# A minibinder against an adenine-specific DNA methyltransferase

The starting design is an 87-residue minibinder that lays two helices against a largely helical target, a site-specific DNA-methyltransferase (adenine-specific) from Pseudomonadota, possibly just one domain of it. All structures and binding effects here are computed predictions, not measurements.

Target sequence: MSNQLNAQQLKEALWDSLKAVQTGQMQPAQADSVAGLGREILRTVKVQLQVANQSKRSVPLEVLDFAENSNK

Starting design: GPKKVIHRIIVFMVDSYKDLLPPLRILRDRGDKLARLLLRQIFDTAREIRRFADKVLDEDDARDIHRRSRQFDEDEEEFRRDERRRQ

The two are predicted to dock like this:
């Protein structure tokens, strides 16, 4: 998870890719690659949340950055 | 066609966001403010996905997205009820 890609930015990248496929401006394989990257980012967040649950600790700072930066 | 690719990508989005719900519910129940923030963003995103699917997919594929998204509706109702109690 990076400071460049928060939850809102991930949503926008996926939306932009869907619209580009709809208009023919993006090939399906390119859109699949974008979706695959998004899935891996969300899997990382899921693992971090699972670790927090098992350790009975707070949500990690990396997940905080993902969530809080989406409001900018 | 393009509608089938769009449907497949939307399924990816739905399934990926849905997988976050179980751990976030546990954290929300423990009072974690960040978990509540992320859940709110996920519910908003899921709602946008369903609206987009209704506009661009045929009826059968849109219905499939709504079926796959039912857990978001159930979790959102509980989340909203919990937020009202906290106010």
């Amino acid at each position: 998870m990076s400071n460049q890609l928060n939850a809102q930015q991930l949503k926008e990248a996926l939306w932009d890719s869907l619209k580009a496929v709809q208009t023919g401006q993006m090939q399906p394989a390119q859109a699949d690659s974008v979706a695959g990257l998004g899935r891996e980012i969300l899997r990382t967040v899921k693992v971090q949340l699972q670790v927090a649950n098992q350790s009975k600790r707070s949500v990690p700072l990396e997940v905080l950055d993902f969530a809080e930066n989406s409001n900018k | 066609g393009p509608k089938k690719v769009i449907h497949r990508i939307i399924v990816f989005m739905v399934d990926s966001y849905k997988d976050l719900l179980p751990p976030l519910r546990i954290l929300r129940d423990r009072g974690d403010k960040l978990a509540r923030l992320l859940l709110r963003q996920i519910f908003d995103t899921a709602r946008e996905i369903r609206r987009f699917a209704d506009k661009v997919l045929d009826e059968d594929d849109a219905r499939d997205i709504h079926r796959r998204s039912r857990q978001f509706d159930e979790d959102e109702e509980e989340f909203r009820r919990d937020e009202r109690r906290r106010q």

Binder helix 1 runs from target Pro28 and Leu18 past Leu42 and Leu49 to the loop around Lys56. Helix 2 returns from target Val59 and Leu64, past Ala67, to Lys11 and Trp15. Every substitution is in the binder, and each variant is compared with the baseline, the best design so far.

## Contacts along the two helices

What happens on changing arginine 30 to glycine and phenylalanine 52 to isoleucine? The variant ranks lower and is set aside. In the baseline, Arg30 lies against target Lys56, and Phe52 covers target Trp15 and Leu18. The variant cannot be placed reliably, so lost aromatic surface and a looser helix are both only possible causes.

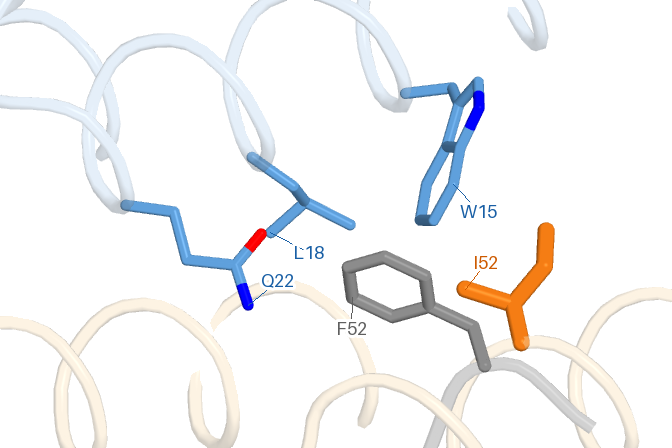
Phenylalanine 52 (gray) to isoleucine (orange), with target Trp15, Leu18 and Gln22 in blue. Here and below, any dashes link polar atoms that lie close in one sampled model; the discussion ignores those that don't recur across predictions.

How about isoleucine 26 to serine with aspartate 32 to tyrosine? The ranking hardly moves, and the baseline stays. Ser26 only grazes target Asn53, where isoleucine rested. In the binder's loop, Tyr32 leans on target Val59 in place of aspartate's hydrogen bond to that backbone. Binder Leu27 and Arg30 gain contacts with target Ala52, perhaps offsetting the losses.

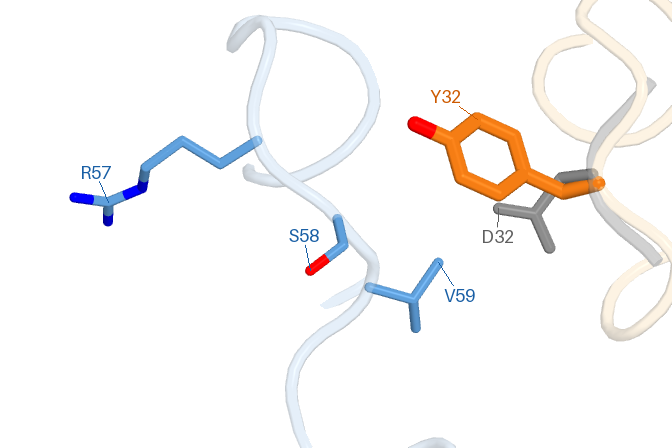
Aspartate 32 to tyrosine, beside target Arg57, Ser58 and Val59.

What does glutamine 41 to glycine do? It comes out about level and is not kept. From helix 2, Gln41 hydrogen-bonds to target Ser70 and the Ala67 backbone, while glycine just brushes Ser70 and Asn71. Those bonds appear to contribute little.

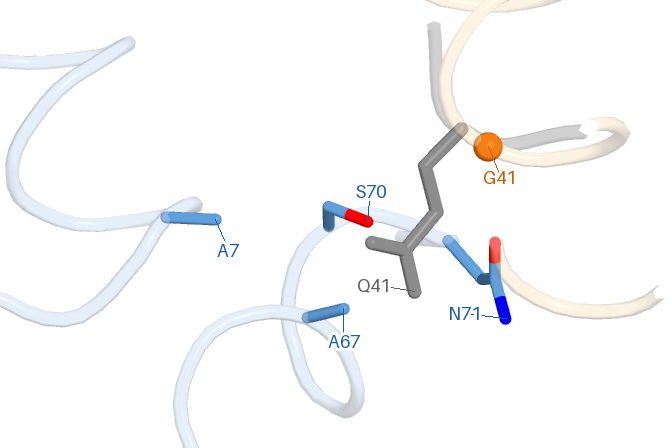
Glutamine 41 to glycine, near target Ala67, Ser70 and Asn71.

How do serine 16 to phenylalanine and tyrosine 17 to leucine fare together? They are predicted to weaken binding greatly and are dropped. Both original residues meet target Leu42 from the middle of helix 1, and no dependable arrangement emerges for their replacements. A large ring may not fit where serine sat, though losing the tyrosine could matter as much.

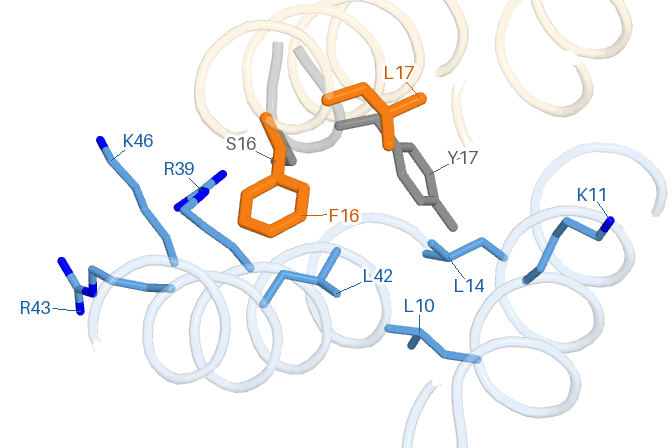
Serine 16 to phenylalanine and tyrosine 17 to leucine, with target Leu14, Arg39 and Leu42.

What follows from arginine 30 to lysine plus glutamate 48 to glutamine? This pair comes out behind in the prediction and is discarded. Lysine preserves the positive charge beside target Lys56, but neutral glutamine cannot keep Glu48's salt bridge to target Lys11. That is a plausible cost, although the variant's contacts are too uncertain to confirm it.

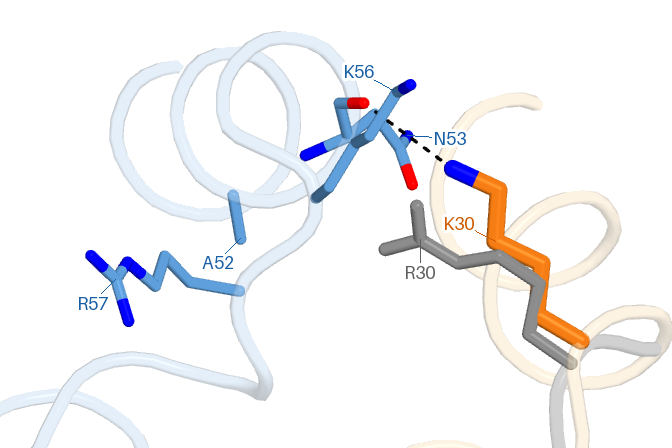
Arginine 30 to lysine, near target Asn53 and Lys56.

Where does glutamine 41 to serine land? It ranks alongside the baseline, which stands. The shorter side chain gives up the hydrogen bonds to target Ala67 and Ser70 and scarcely reaches the latter. As with glycine, the bonds look dispensable.

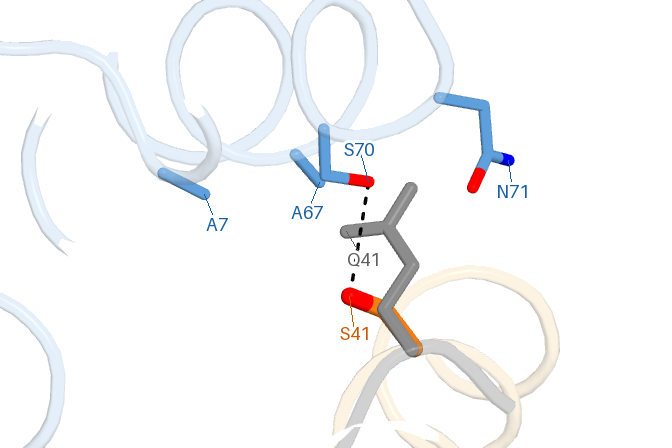
Glutamine 41 to serine, with target Ala67 and Ser70.

## The nonpolar face and its charged neighbors

Does valine 5 to tyrosine shift the ranking? Not appreciably, so valine stays. Either side chain sits against target Pro28, near the beginning of helix 1. Binder Phe12 picks up target Ala35, Gly36 and Arg39, while Ile6 loses target Leu18 and Ser16 loses target Leu42. These changes may cancel.

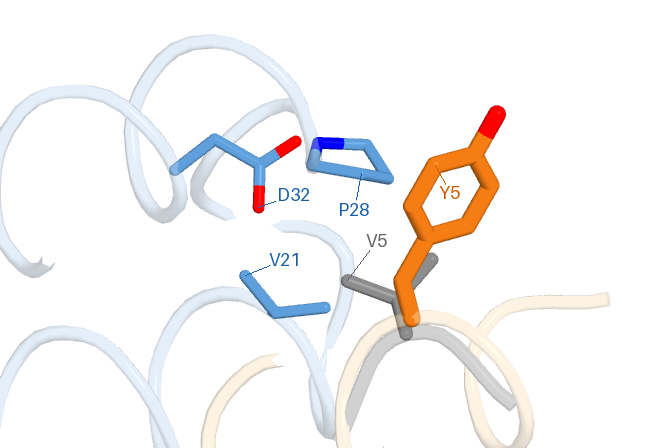
Valine 5 to tyrosine, beside target Val21, Pro28 and Asp32.

What about tyrosine 17 to glycine with phenylalanine 52 to leucine? The variant ranks lower and is not adopted. It removes one ring from target Leu42 and another from target Trp15 and Leu18, and its position on the target is unresolved. Either loss could be responsible, as could glycine's tendency to destabilize helices.

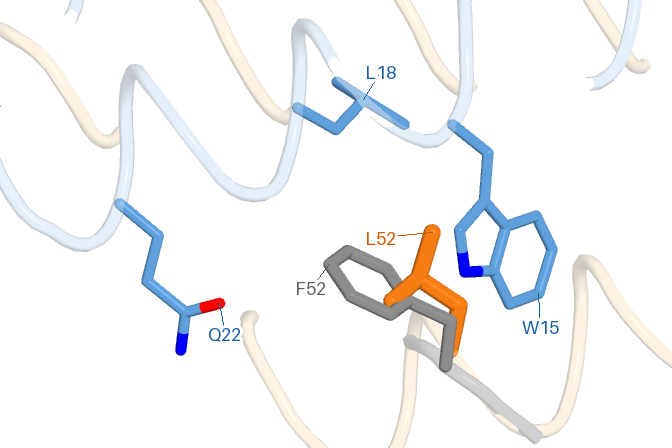
Phenylalanine 52 to leucine, facing target Trp15 and Leu18.

How does leucine 20 to tryptophan compare? Predicted binding is essentially unchanged, and leucine remains. Leu20 touches target Val45 and Lys46; tryptophan adds target Leu42, Leu49 and Phe66, with a hydrogen bond to the Leu42 backbone. Binder Phe12 also gains contacts, but Tyr17, Pro23 and Leu27 lose some. The extra bulk seems to redistribute the packing without improving it.

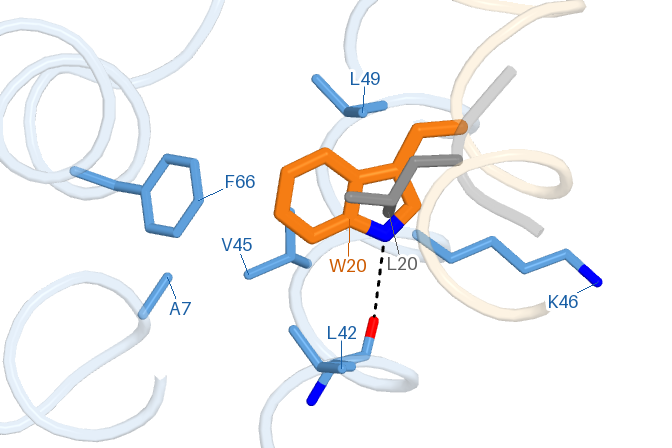
Leucine 20 to tryptophan, among target Leu42, Val45, Lys46, Leu49 and Phe66.

What comes of isoleucine 9 to lysine together with isoleucine 26 to serine? The pair falls behind in the prediction and is left out. Ile9 nestles among target Leu18, Ala31 and Ala35, and Ile26 meets target Asn53. No trustworthy complex emerges, but Ser26 was tolerated in another pairing, so suspicion falls on putting lysine's charge in a nonpolar patch.

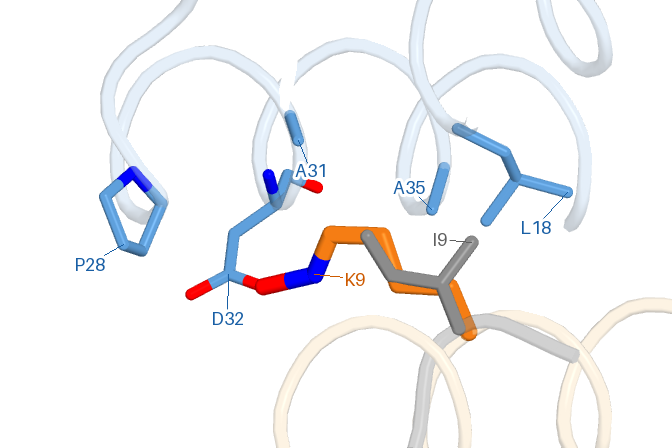
Isoleucine 9 to lysine, with target Leu18, Ala31 and Ala35.

And arginine 30 to glutamate with threonine 45 to aspartate? Together they are predicted to weaken binding, so neither is retained. Arg30 lies along target Lys56 and Thr45 along target Lys11. Acids might seem natural partners for those lysines, yet the variant finds no convincing placement. Opposite charges alone appear insufficient, and the two effects cannot be separated.

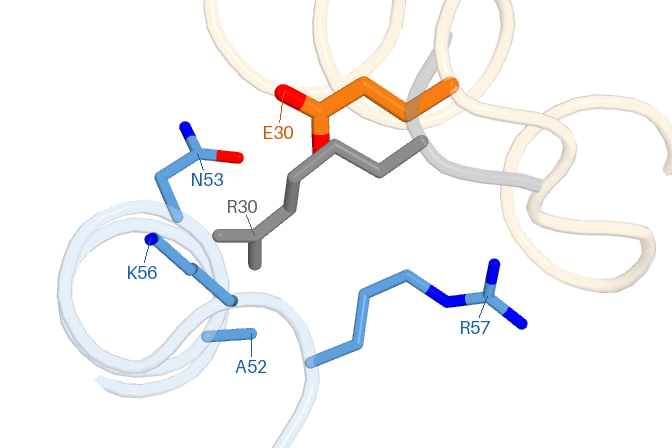
Arginine 30 to glutamate, near target Lys56 and Arg57.

What is the effect of glutamate 48 to isoleucine alone? It ranks lower, leaving the starting design as the baseline. Glu48 both rests against target Lys11 and pairs with its charge. Isoleucine's contacts are uncertain, but it cannot form a salt bridge. With the earlier glutamine variant, this suggests that the charge matters here.

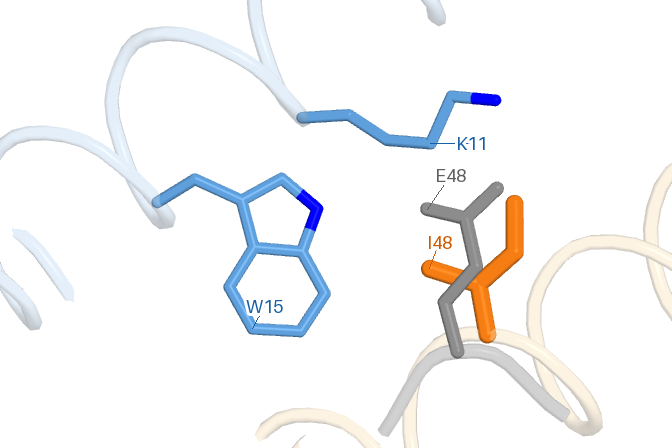
Glutamate 48 to isoleucine, beside target Lys11 and Trp15.

## Around target Val59 and Arg39

How does leucine 34 to threonine fare? It comes out far ahead in the prediction and becomes the baseline. At the start of helix 2, Leu34 contacts target Val59 and Leu64; threonine keeps both and adds Val63. Farther off, binder Ser16 moves from target Leu42 to Arg39, and binder Leu20 gains Leu42. The smaller side chain may let the helices seat better, though these modest changes do not fully explain so large a gain.

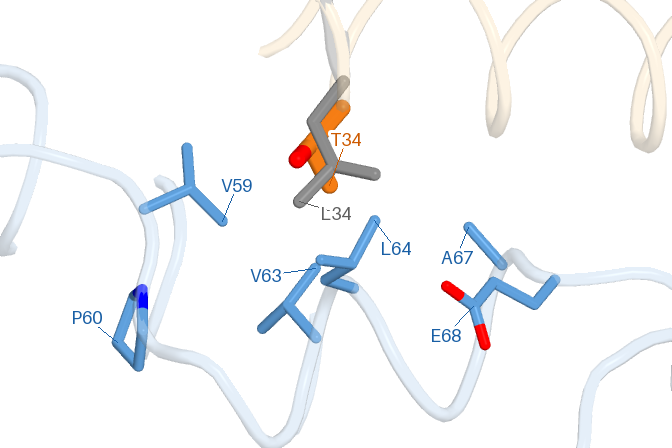
Leucine 34 to threonine, with target Val59, Val63 and Leu64.

What happens with phenylalanine 12 to isoleucine? This variant ranks higher and is carried forward. In the current baseline, the ring spans target Ala35, Gly36 and Arg39. Isoleucine holds only Ala35 and Arg39, but binder Ile9 regains target Ala35 and Ser16 regains target Leu42. Less bulk probably lets its neighbors on helix 1 settle in.

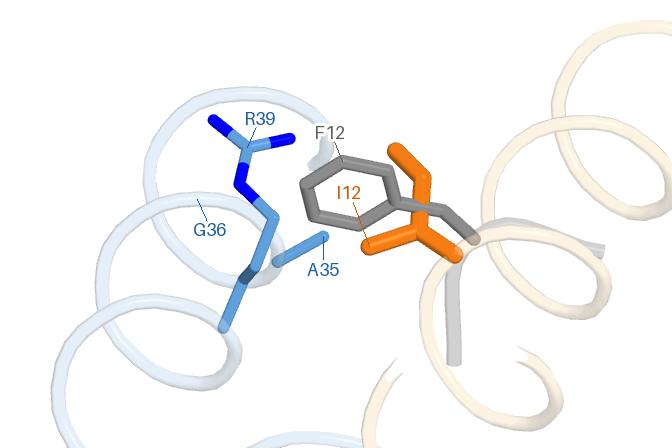
Phenylalanine 12 to isoleucine, against target Ala35, Gly36 and Arg39.

Where does leucine 27 to isoleucine rank? It ranks lower, so leucine stays. Both isomers touch target Leu49, Asn53 and Val59. The variant even adds a salt bridge from binder Asp19 to target Lys46 and a hydrogen bond from binder Arg30 to the target's Arg57 backbone. The contacts do not explain the decline; isoleucine's branch near the backbone may fit less well.

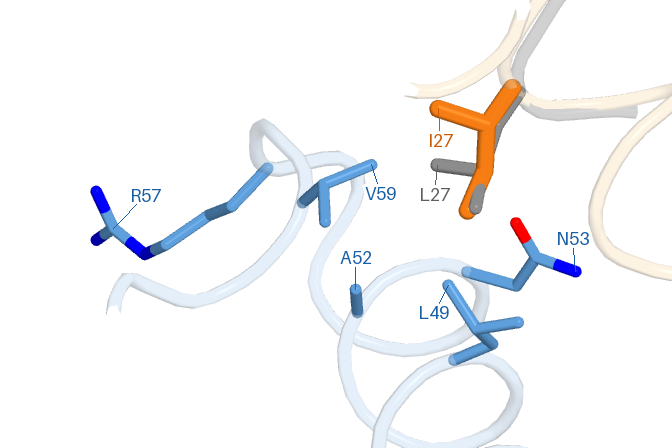
Leucine 27 to isoleucine, among target Leu49, Asn53 and Val59.

What of isoleucine 12 to serine combined with leucine 37 to lysine? The prediction is roughly a tie, and the baseline holds. Ser12 trades nonpolar contact with target Ala35 and Arg39 for a hydrogen bond to Arg39, which binder Ser16 no longer touches. Lys37 keeps leucine's contacts with target Ala67 and Glu68 and adds a salt bridge to the latter. The polar gains may balance the lost packing.

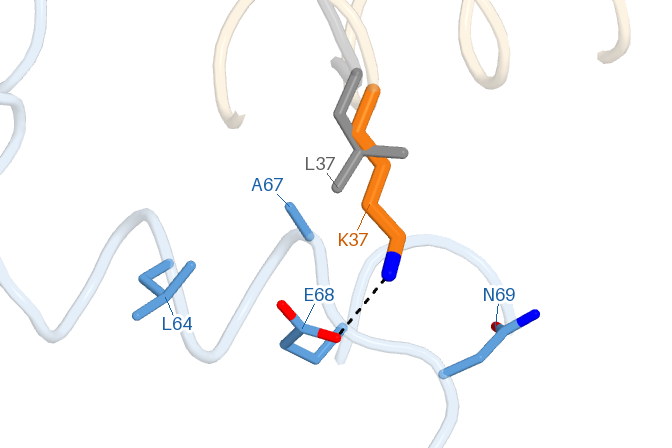
Leucine 37 to lysine, near target Ala67 and Glu68.

## The target's N-terminal helix

What does phenylalanine 52 to serine do? It is predicted to weaken binding sharply and is rejected. Serine still reaches target Trp15 but loses Leu18. Binder Val5, Ser16 and Leu20 also shed contacts, while Asp32 and Val56 gain some. This lone substitution suggests that the patch needs a large nonpolar partner, consistent with both paired variants that removed the ring.

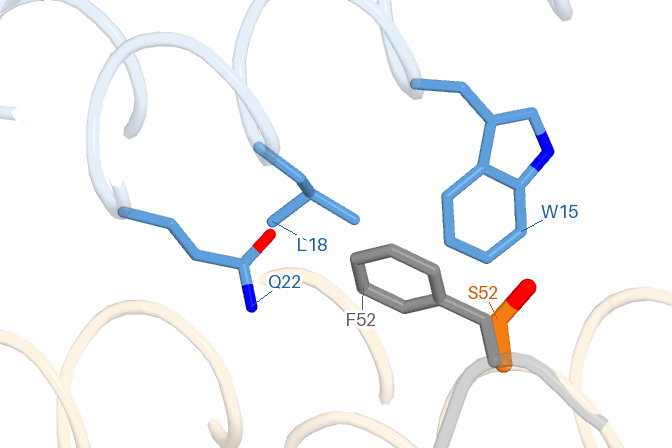
Phenylalanine 52 to serine, facing target Trp15, Leu18 and Gln22.

How do arginine 8 to asparagine and glutamine 41 to tyrosine perform together? They are predicted to strengthen binding, and both are kept. Asn8 gives up arginine's salt bridge to target Asp32 and finds no lasting partner. Where Gln41 bonded to target Ala67, Tyr41 lies against target Ala7 and Lys11 and hydrogen-bonds to the Ala7 backbone. Binder Thr45 gains a hydrogen bond to target Lys11, while Leu37 loses target Ala67. The ring's reach is a plausible explanation, but neither substitution is tested alone.

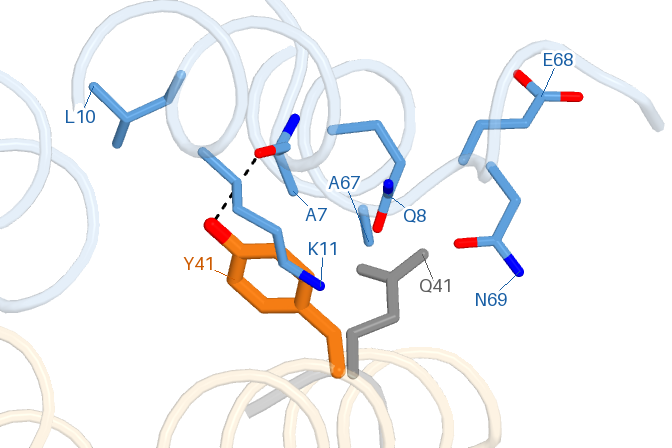
Glutamine 41 to tyrosine, with target Ala7, Lys11 and Ala67.

## The whole interface

That variant is the best overall and ranks far above the start. It carries leucine 34 to threonine, phenylalanine 12 to isoleucine, arginine 8 to asparagine and glutamine 41 to tyrosine.

Final design: GPKKVIHNIIVIMVDSYKDLLPPLRILRDRGDKTARLLLRYIFDTAREIRRFADKVLDEDDARDIHRRSRQFDEDEEEFRRDERRRQ

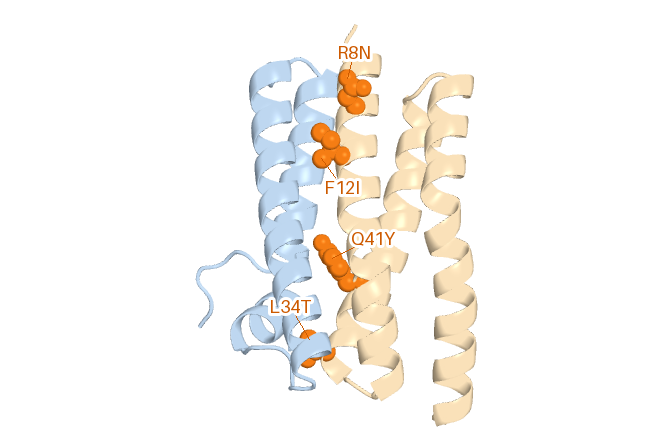
The final complex, with the target pale blue, the binder pale orange and side chains that differ from the start as orange spheres.

The predictions favor a binder that covers the target's nonpolar patches with well-fitted side chains: aromatic Phe52 on target Trp15 and Leu18, Leu27 by target Leu49 and Val59, and probably nonpolar Ile9 by target Ala31. They prefer compact threonine to leucine at binder position 34, the clearest gain, and isoleucine to phenylalanine at 12. Around target Lys11 they favor acidic Glu48, with Thr45 and Tyr41 alongside, the tyrosine supported only in combination with Asn8.

They disfavor shrinking binder Phe52, removing Glu48's charge or putting isoleucine at 27. Paired substitutions also caution against a charge at 9, acids at 30 and 45, and disturbing Ser16 and Tyr17 opposite target Leu42. Larger rings at binder positions 5 and 20 bring no predicted benefit, so fit appears to count for more than added bulk.